# Fitting an antibody to a Sporocytophaga DUF1508 protein

This site asked an antibody to cover exposed rings and small hydrophobic groups while accommodating the charged side chains among them. The target was a DUF1508 domain-containing protein from Sporocytophaga, possibly a single domain of it.

Target sequence: MEFIPKFQITFNNQFNYRLKSTTGKVILSGQGYISQEACRKGIEQVKASAPYDSRYERKNSLNNNQYYFILRSANGDSLGRSEMYYSHEAREEAIDEVSRTAPFSMVEQYADFIF

Starting antibody Fv: VH: QVQLVQSGAEVKKPGSSVKVSCKASGYTFTSYFMHWVRQAPGQGLEWIGYIIPGNGYTEYNQKFKDKATITADESTNTAYMELSSLRSEDTAVYYCARGDRALDYWGQGTLVTVSS VL: DIQMTQSPSTLSASVGDRVTITCSASSSLKSVHWYQQKPGKAPKLLIYTTDKLESGVPARFSGSGSGTEFTLTISSLQPDDFATYYCHQTSYSPETFGQGTKVEVK

Backbone model:
């Protein structure tokens, strides 16, 4: 069963986004926004940066050989962060998927659930 | 079958503008970047920028930010590049090219000649 | 901007020769792409992502490299291979090409 890649906007004290892959996994998450409009602008910045490998900061967790990345804007601002991965290869696969899919992913309409 | 067909050659005077078209067929227009690349006579390739046709986002080489304007029309599967304030050094062949990771299909090129 | 420097700028070779073209980048790159261009024609993609052969491209073409140094190799040059070759990086914006390497008849 395949999923359509998409940005899903959620609210929990702040607006946030999650980029979901064709497998339904979350491959990039935002860092919180004060409004839905700010969150949507953050998604636009993700789409702009995603194609460029130089905008992915590769990081390791100090204590347990876990790998993750931060996607940054041209100005160096943090746009989003990945899940934790247990191998260098899994992180790089996720970077590749963000790079290929984010620019063309739809933004799912934010449901009018509780604010 | 992927095909990119560009508008014909143009001869322009300095100070004028030109709009080059690139009509795409054989694939989903909104699923790929559309790039513009130029090649001055006897010279190498120079990246101008791209558009994401589905949402209109553009990325430009800063060198061309005030020279080129890239647009797309989803209803006709056509990308455009407008060059303004033309000068003799803008004389070149201008290519559109489809992008995913690399530029896998190219238009035939449009020669723009700027002379008085 | 990332400077891509190809070496040599011009290469004289005979049919059957092994040809190697190098591309040096001013910063480390994830990968490069390679294009062939003949006079009066648009460039044609040969190799993408450093070492992946584009569909329909003969197996005599190959690519390798990492970091700042990348190569395109033609294992046995054929008459159809006399052309100009460009490397291309997409790790940084703006995207940049090498200055080209002309492979010509010796």
């Amino acid at each position: 069963m395949e999923f359509i890649p998409k940005f899903q906007i959620t609210f929990n004290n702040q607006f946030n986004y999650r980029l979901k892959s064709t497998t339904g996994k979350v491959i990039l998450s935002g860092q919180g926004y004060i409004s839905q409009e700010a969150c949507r602008k953050g998604i636009e910045q993700v789409k702009a940066s995603a194609p460029y490998d130089s905008r992915y900061e590769r990081k390791n967790s100090l204590n347990n050989n876990q790998y993750y990345f931060i996607l940054r804007s041209a100005n160096g601002d943090s746009l989003g962060r990945s899940e934790m991965y247990y191998s260098h290869e899994a992180r790089e696969e996720a970077i590749d998927e963000v790079s290929r899919t984010a620019p063309f992913s739809m933004v799912e309409q934010y449901a009018d659930f509780i604010f | 079958q992927v095909q990119l067909v560009q508008s014909g050659a143009e001869v322009k005077k300095p100070g004028s503008s030109v709009k080059v078209s690139c009509k795409a067929s054989g694939y989903t227009f909104t699923s790929y970047f559309m790039h513009w690349v130029r090649q001055a006579p006897g010279q190498g390739l120079e990246w101008i920028g791209y558009i994401i046709p589905g949402n209109g986002y553009t990325e430009y080489n800063q060198k061309f930010k005030d020279k080129a304007t890239i647009t797309a029309d989803e209803s006709t599967n056509t990308a455009y590049m407008e060059l303004s304030s033309l000068r003799s050094e803008d004389t070149a062949v201008y290519y559109c090219a489809r992008g995913d990771r690399a530029l896998d299909y190219w238009g035939q090129g449009t020669l723009v000649t700027v002379s008085s | 901007d990332i400077q891509m420097t190809q070496s040599p700028s011009t290469l004289s070779a005979s049919v059957g020769d092994r040809v190697t073209i190098t591309c040096s980048a001013s910063s480390s790159l994830k990968s490069v792409h390679w294009y062939q261009q003949k006079p009066g024609k648009a460039p044609k993609l040969l190799i993408y992502t450093t070492d992946k052969l584009e569909s329909g491209v003969p197996a005599r073409f190959s690519g390798s490299g990492s970091g700042t140094e990348f190569t395109l190799t033609i294992s046995s040059l054929q008459p159809d291979d006399f052309a100009t070759y460009y490397c291309h990086q997409t790790s940084y914006s703006p995207e940049t090409f090498g200055q080209g390497t002309k492979v010509e008849v010796k």

All structures and outcomes here were computed, and none was confirmed by experiment. Numbering is sequential along each chain. Antibody residues are marked VH or VL, and unmarked residues belong to the target.

Initially, VH covered Pro51, Pro103 and Phe104, VL lay along Asp53 and Ser54, and both met Tyr52. Each mutant was made from the incumbent, the best design so far, and compared with it.

## 1. VH Ile52Phe

VH Ile52, in CDR-H2, rested against Pro103 and Phe104. Checked in silico, phenylalanine looked like a large downgrade. The mutant had no reliable pose, perhaps because the rigid ring needed more room than was available.

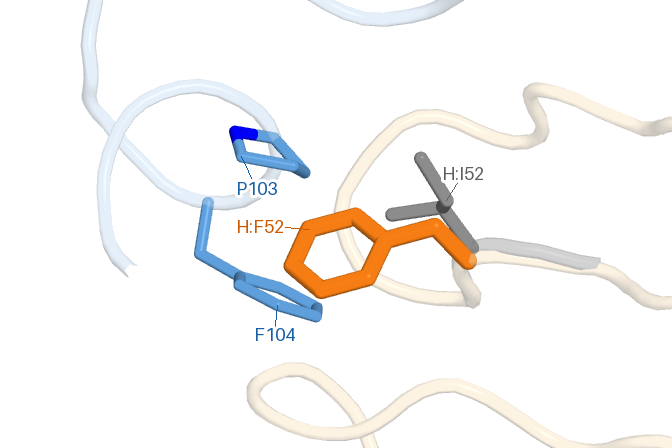
VH Ile52Phe overlaid on the earlier pose near Pro103 and Phe104, with the old side chain gray, the new one orange and target residues blue. Dashes in these pictures mark polar contacts in a single prediction; a bond that most other predictions lack is treated as absent in the text.

## 2. VL Ser93Lys and Glu95Gln

In CDR-L3, VL Ser93 lay against Tyr52, which VL Glu95 only grazed. Predicted affinity fell sharply with the pair, and no dependable pose emerged. Added bulk or a more positive loop near Arg55 could have been responsible, but the changes were not separated.

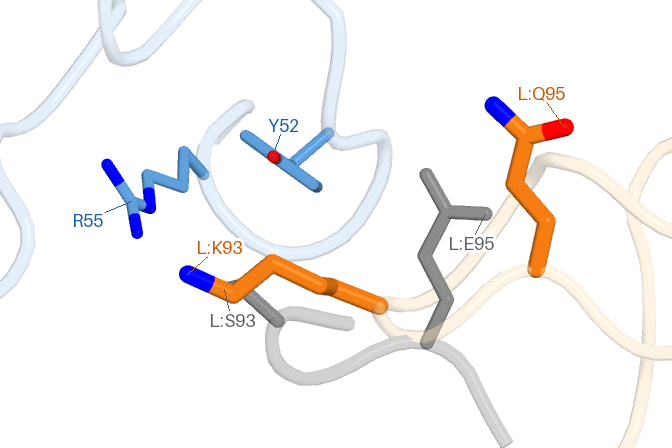
VL Ser93Lys and Glu95Gln near Tyr52 and Arg55.

## 3. VL Ser91Leu and Tyr92Phe

VL Ser91 made backbone hydrogen bonds with Asp53 and Ser54, and VL Tyr92 leaned on Ser54. The combination was predicted to be strongly affinity-reducing. The complex could not be placed with confidence. Both changes removed hydroxyls from this polar stretch, and neither could be blamed individually.

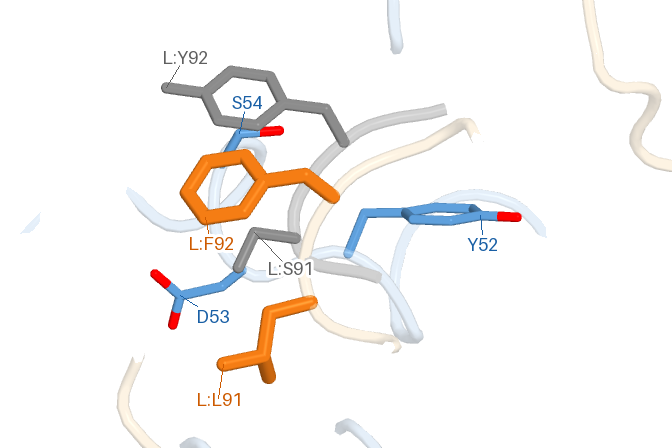
VL Ser91Leu and Tyr92Phe near Tyr52, Asp53 and Ser54.

## 4. VH Tyr57Met

VH Tyr57, in CDR-H2, touched Ala48. The methionine mutant was predicted to bind more strongly and became the incumbent. VH Met57 reached Glu44 and Lys47 as well as Ala48, suggesting that a flexible chain followed this helical surface well. The gain came even though VH Arg101 lost its salt bridge with Asp96 and its packing on Arg100.

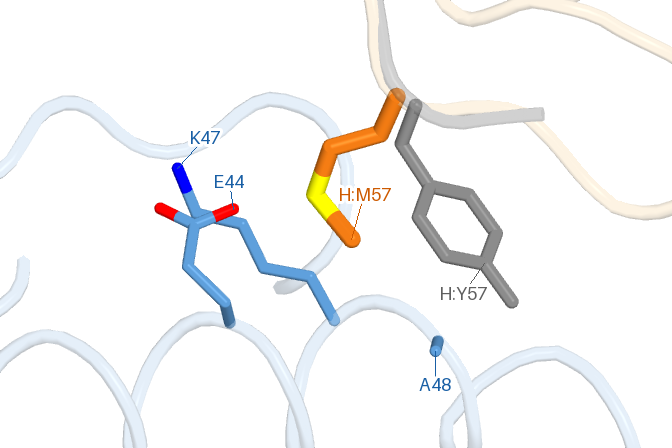
VH Tyr57Met near Glu44, Lys47 and Ala48.

## 5. VH Arg101Trp

VH Arg101, in CDR-H3, now had no consistent partner. In the model, tryptophan was a major step down and left the pose uncertain. Lost contacts did not explain this, although a bulky indole may have disturbed the loop.

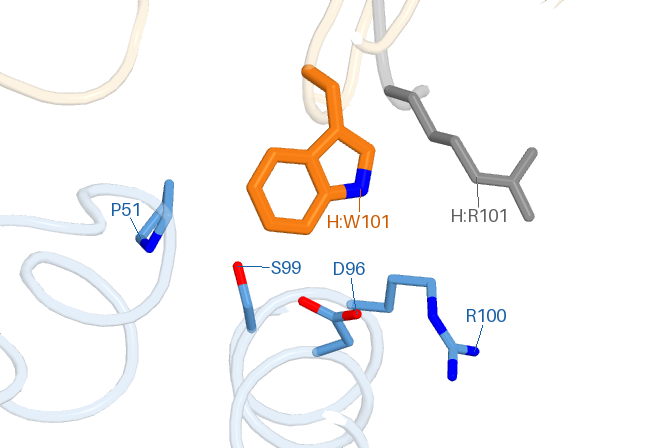
VH Arg101Trp near Asp96, Ser99 and Arg100.

## 6. VH Glu59Tyr

VH Glu59, in CDR-H2, packed against Tyr52. With tyrosine, computed affinity diminished. The new ring touched Ala48 instead, apparently a poor exchange for an acid beside Tyr52.

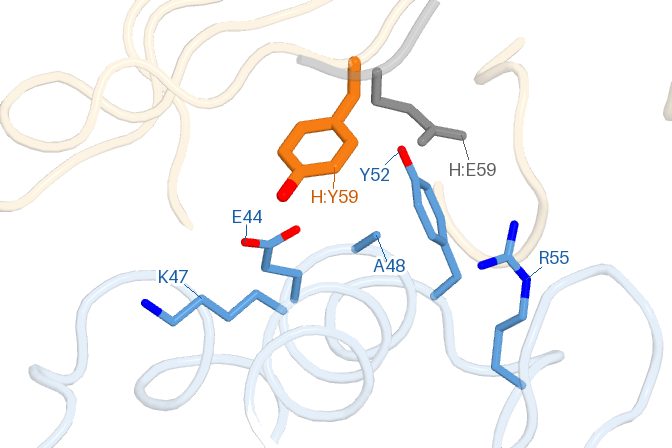
VH Glu59Tyr near Ala48, Tyr52 and Arg55.

## 7. VH Phe33Leu

VH Phe33, in CDR-H1, spanned Pro51, Pro103 and Phe104. Leucine was predicted to weaken binding greatly. It kept only Phe104, and renewed contacts from VH Tyr50 and VH Arg101 did not compensate. The broad aromatic face was probably needed to cover the prolines.

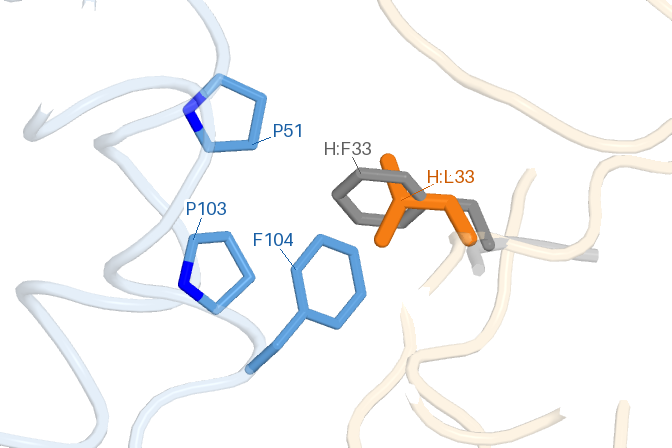
VH Phe33Leu near Pro51, Pro103 and Phe104.

## 8. VL Ser93Leu

VL Ser93 sat against Tyr52. The leucine mutant was expected to bind far less strongly, and it lacked a credible pose. Together with the earlier lysine-containing pair, this suggested little room for a larger side chain.

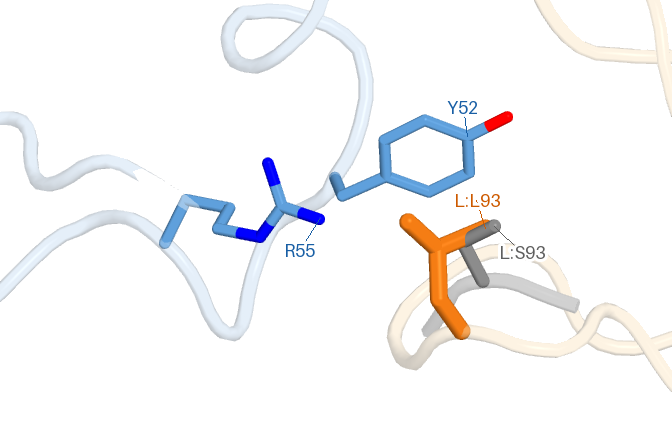
VL Ser93Leu near Tyr52 and Arg55.

## 9. VH Met57His

VH Met57 lay across Glu44, Lys47 and Ala48. Histidine looked like a wash in silico, so methionine stayed. The imidazole touched only Ala48, as tyrosine had, so contacts alone did not explain why it matched methionine.

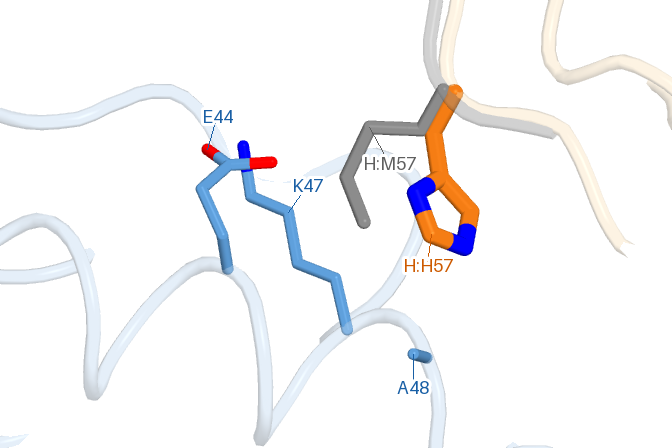
VH Met57His near Glu44, Lys47 and Ala48.

## 10. VL Tyr92Gln

VL Tyr92 rested on Ser54. Predicted affinity dropped steeply with glutamine. The new residue still touched Ser54, while VH Met57 lost Lys47 and contacts formed elsewhere with Tyr52 and Asp96. The ring may have supplied a shape that a flexible amide could not.

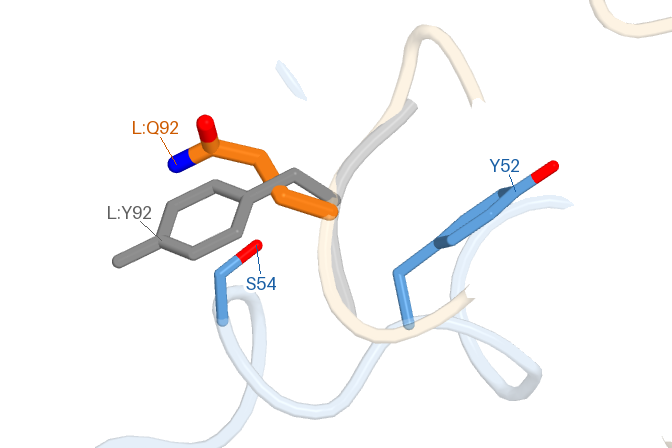
VL Tyr92Gln near Tyr52 and Ser54.

## 11. VH Met57Ser

VH Met57 covered Glu44, Lys47 and Ala48. Serine was modelled as affinity-reducing. It hydrogen-bonded to Glu44 but gave up the packing, and new contacts elsewhere did not rescue it. Serine was probably too short to cover Ala48, which every larger residue tried here had reached.

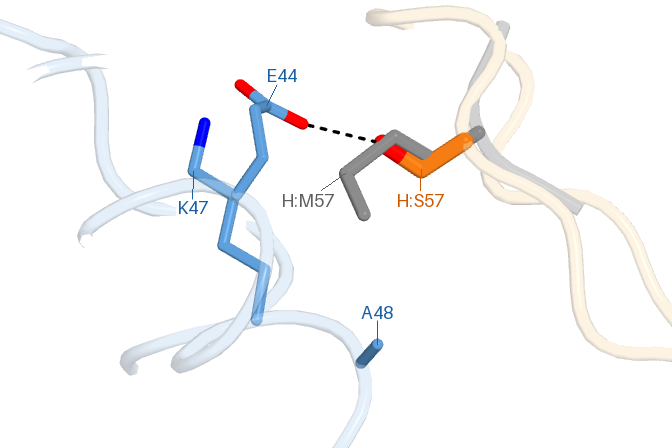
VH Met57Ser near Glu44, Lys47 and Ala48.

## 12. VH Asp100His

VH Asp100, in CDR-H3, made no persistent target contact. The histidine mutant was predicted to bind more strongly and replaced the incumbent. VH His100 packed against Phe104, and VL Glu95 settled against Tyr52. A ring plausibly suited the hydrophobic Phe104 better than a carboxylate did.

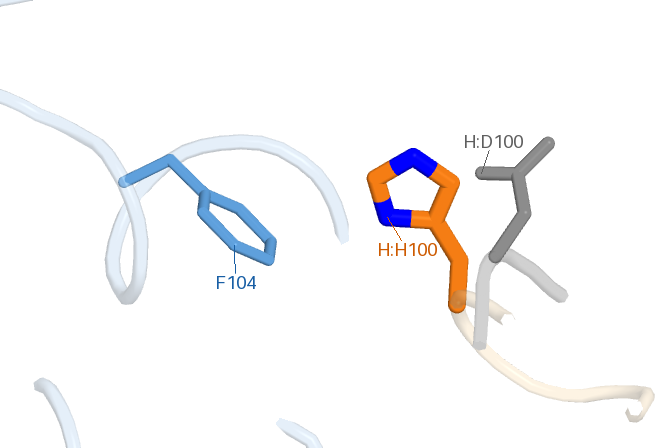
VH Asp100His near Phe104.

## 13. VL Tyr92Arg

VL Tyr92 still leaned on Ser54. Arginine came out as a computed downgrade. It merely brushed Tyr52 and Ser54, although VL Lys30 gained a salt bridge with Asp96. As with glutamine, a flexible polar chain seemed a poor substitute for the ring.

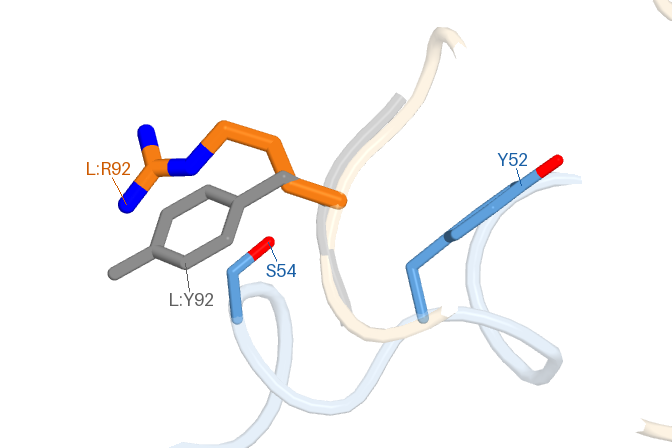
VL Tyr92Arg near Tyr52 and Ser54.

## 14. VL Ser91Ile

VL Ser91 held Asp53 and Ser54 through backbone hydrogen bonds. Isoleucine greatly diminished predicted affinity. Those bonds survived, the side chain packed on Asp53, and VL Glu95 hydrogen-bonded to Tyr52, so the contacts did not account for the loss. Hydrophobic bulk beside an acid may have been costly, which would also fit the earlier leucine-containing pair.

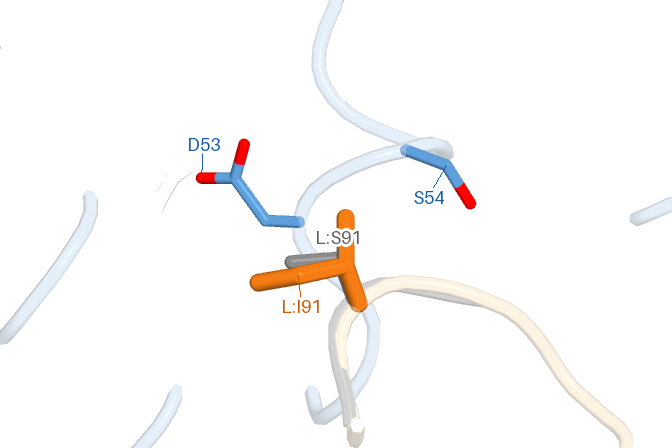
VL Ser91Ile near Asp53 and Ser54.

## 15. VH Ile52Val and Glu59Asp

VH Ile52 touched Pro103 and Phe104, and VH Glu59 lay against Tyr52. The pair was predicted to be affinity-enhancing and was carried forward. VH Val52 kept only Phe104, while VH Asp59 added a hydrogen bond to its packing on Tyr52.

VH Tyr50 also hydrogen-bonded to Tyr52, VH Met57 shifted from Glu44 toward Ala48, and VL Glu95 left Tyr52. The shorter side chains may have let CDR-H2 seat better, but neither change was tested alone.

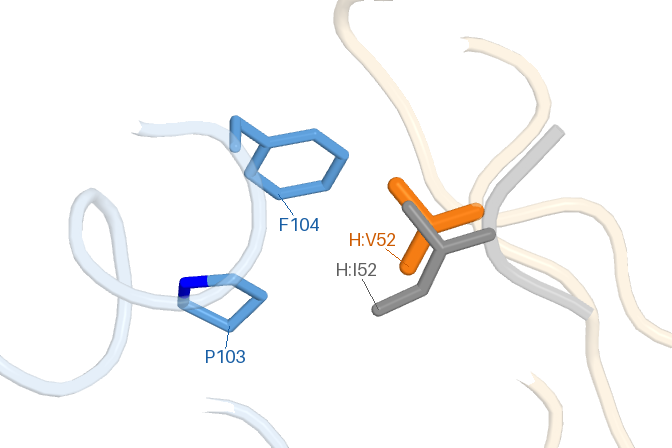
VH Ile52Val near Pro103 and Phe104.

## 16. VH Thr30Val

VH Thr30, in CDR-H1, scarcely reached Phe104. The valine mutant was expected to bind about as strongly as the incumbent, and threonine stayed. Valine remained just as peripheral, which probably explained why exchanging a hydroxyl for a methyl mattered little.

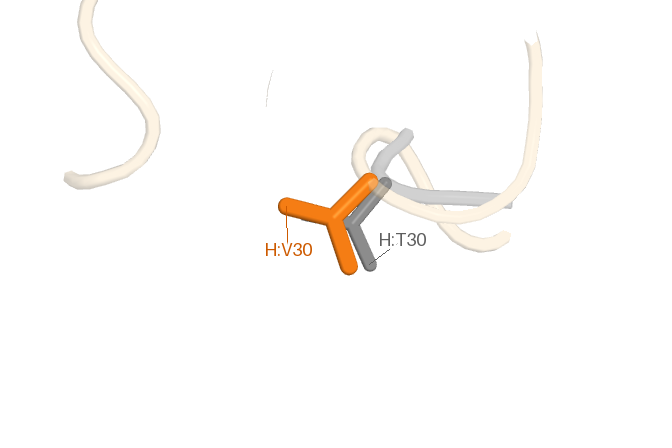
VH Thr30Val, with no target residue close enough to be drawn.

## What the predictions favored

The best design carried VH Ile52Val, Tyr57Met, Glu59Asp and Asp100His, with VL unchanged. It had a confidently modelled interface and was predicted to bind far better than the starting antibody.

Final sequence: VH: QVQLVQSGAEVKKPGSSVKVSCKASGYTFTSYFMHWVRQAPGQGLEWIGYIVPGNGMTDYNQKFKDKATITADESTNTAYMELSSLRSEDTAVYYCARGHRALDYWGQGTLVTVSS VL: DIQMTQSPSTLSASVGDRVTITCSASSSLKSVHWYQQKPGKAPKLLIYTTDKLESGVPARFSGSGSGTEFTLTISSLQPDDFATYYCHQTSYSPETFGQGTKVEVK

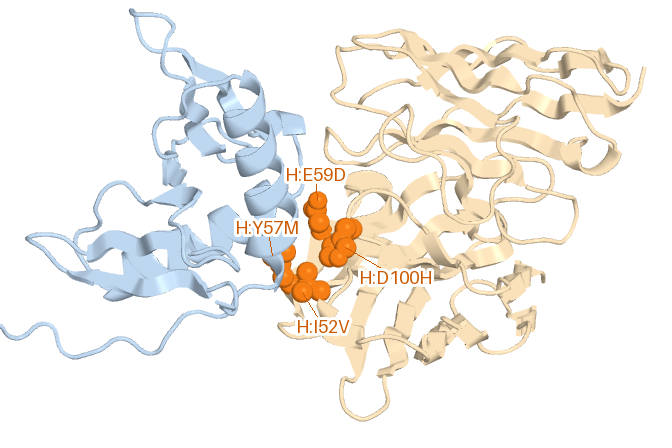
The final complex, with the target pale blue, the antibody pale orange and side chains that differ from the start as orange spheres.

Around Pro51, Pro103 and Phe104, the predictions favored an aromatic ring at VH 33, a compact aliphatic residue at VH 52 and histidine at VH 100, with VH Asn55 hydrogen-bonding to the Pro103 backbone. Methionine or histidine at VH 57 suited the surface around Ala48. Tyr52 was best served by packing and hydrogen bonds from VH Tyr50 and an acid at VH 59.

Along Tyr52, Asp53 and Ser54, the models preferred small serines at VL 91 and 93, flanking tyrosine at VL 92. VL Lys30 formed a salt bridge with Glu92 but was never varied.

The predictions argued against enlarging those serines, placing bulky aromatics at VH 52, 59 or 101, shrinking VH 57 to serine, or giving up the rings at VH 33 and VL 92.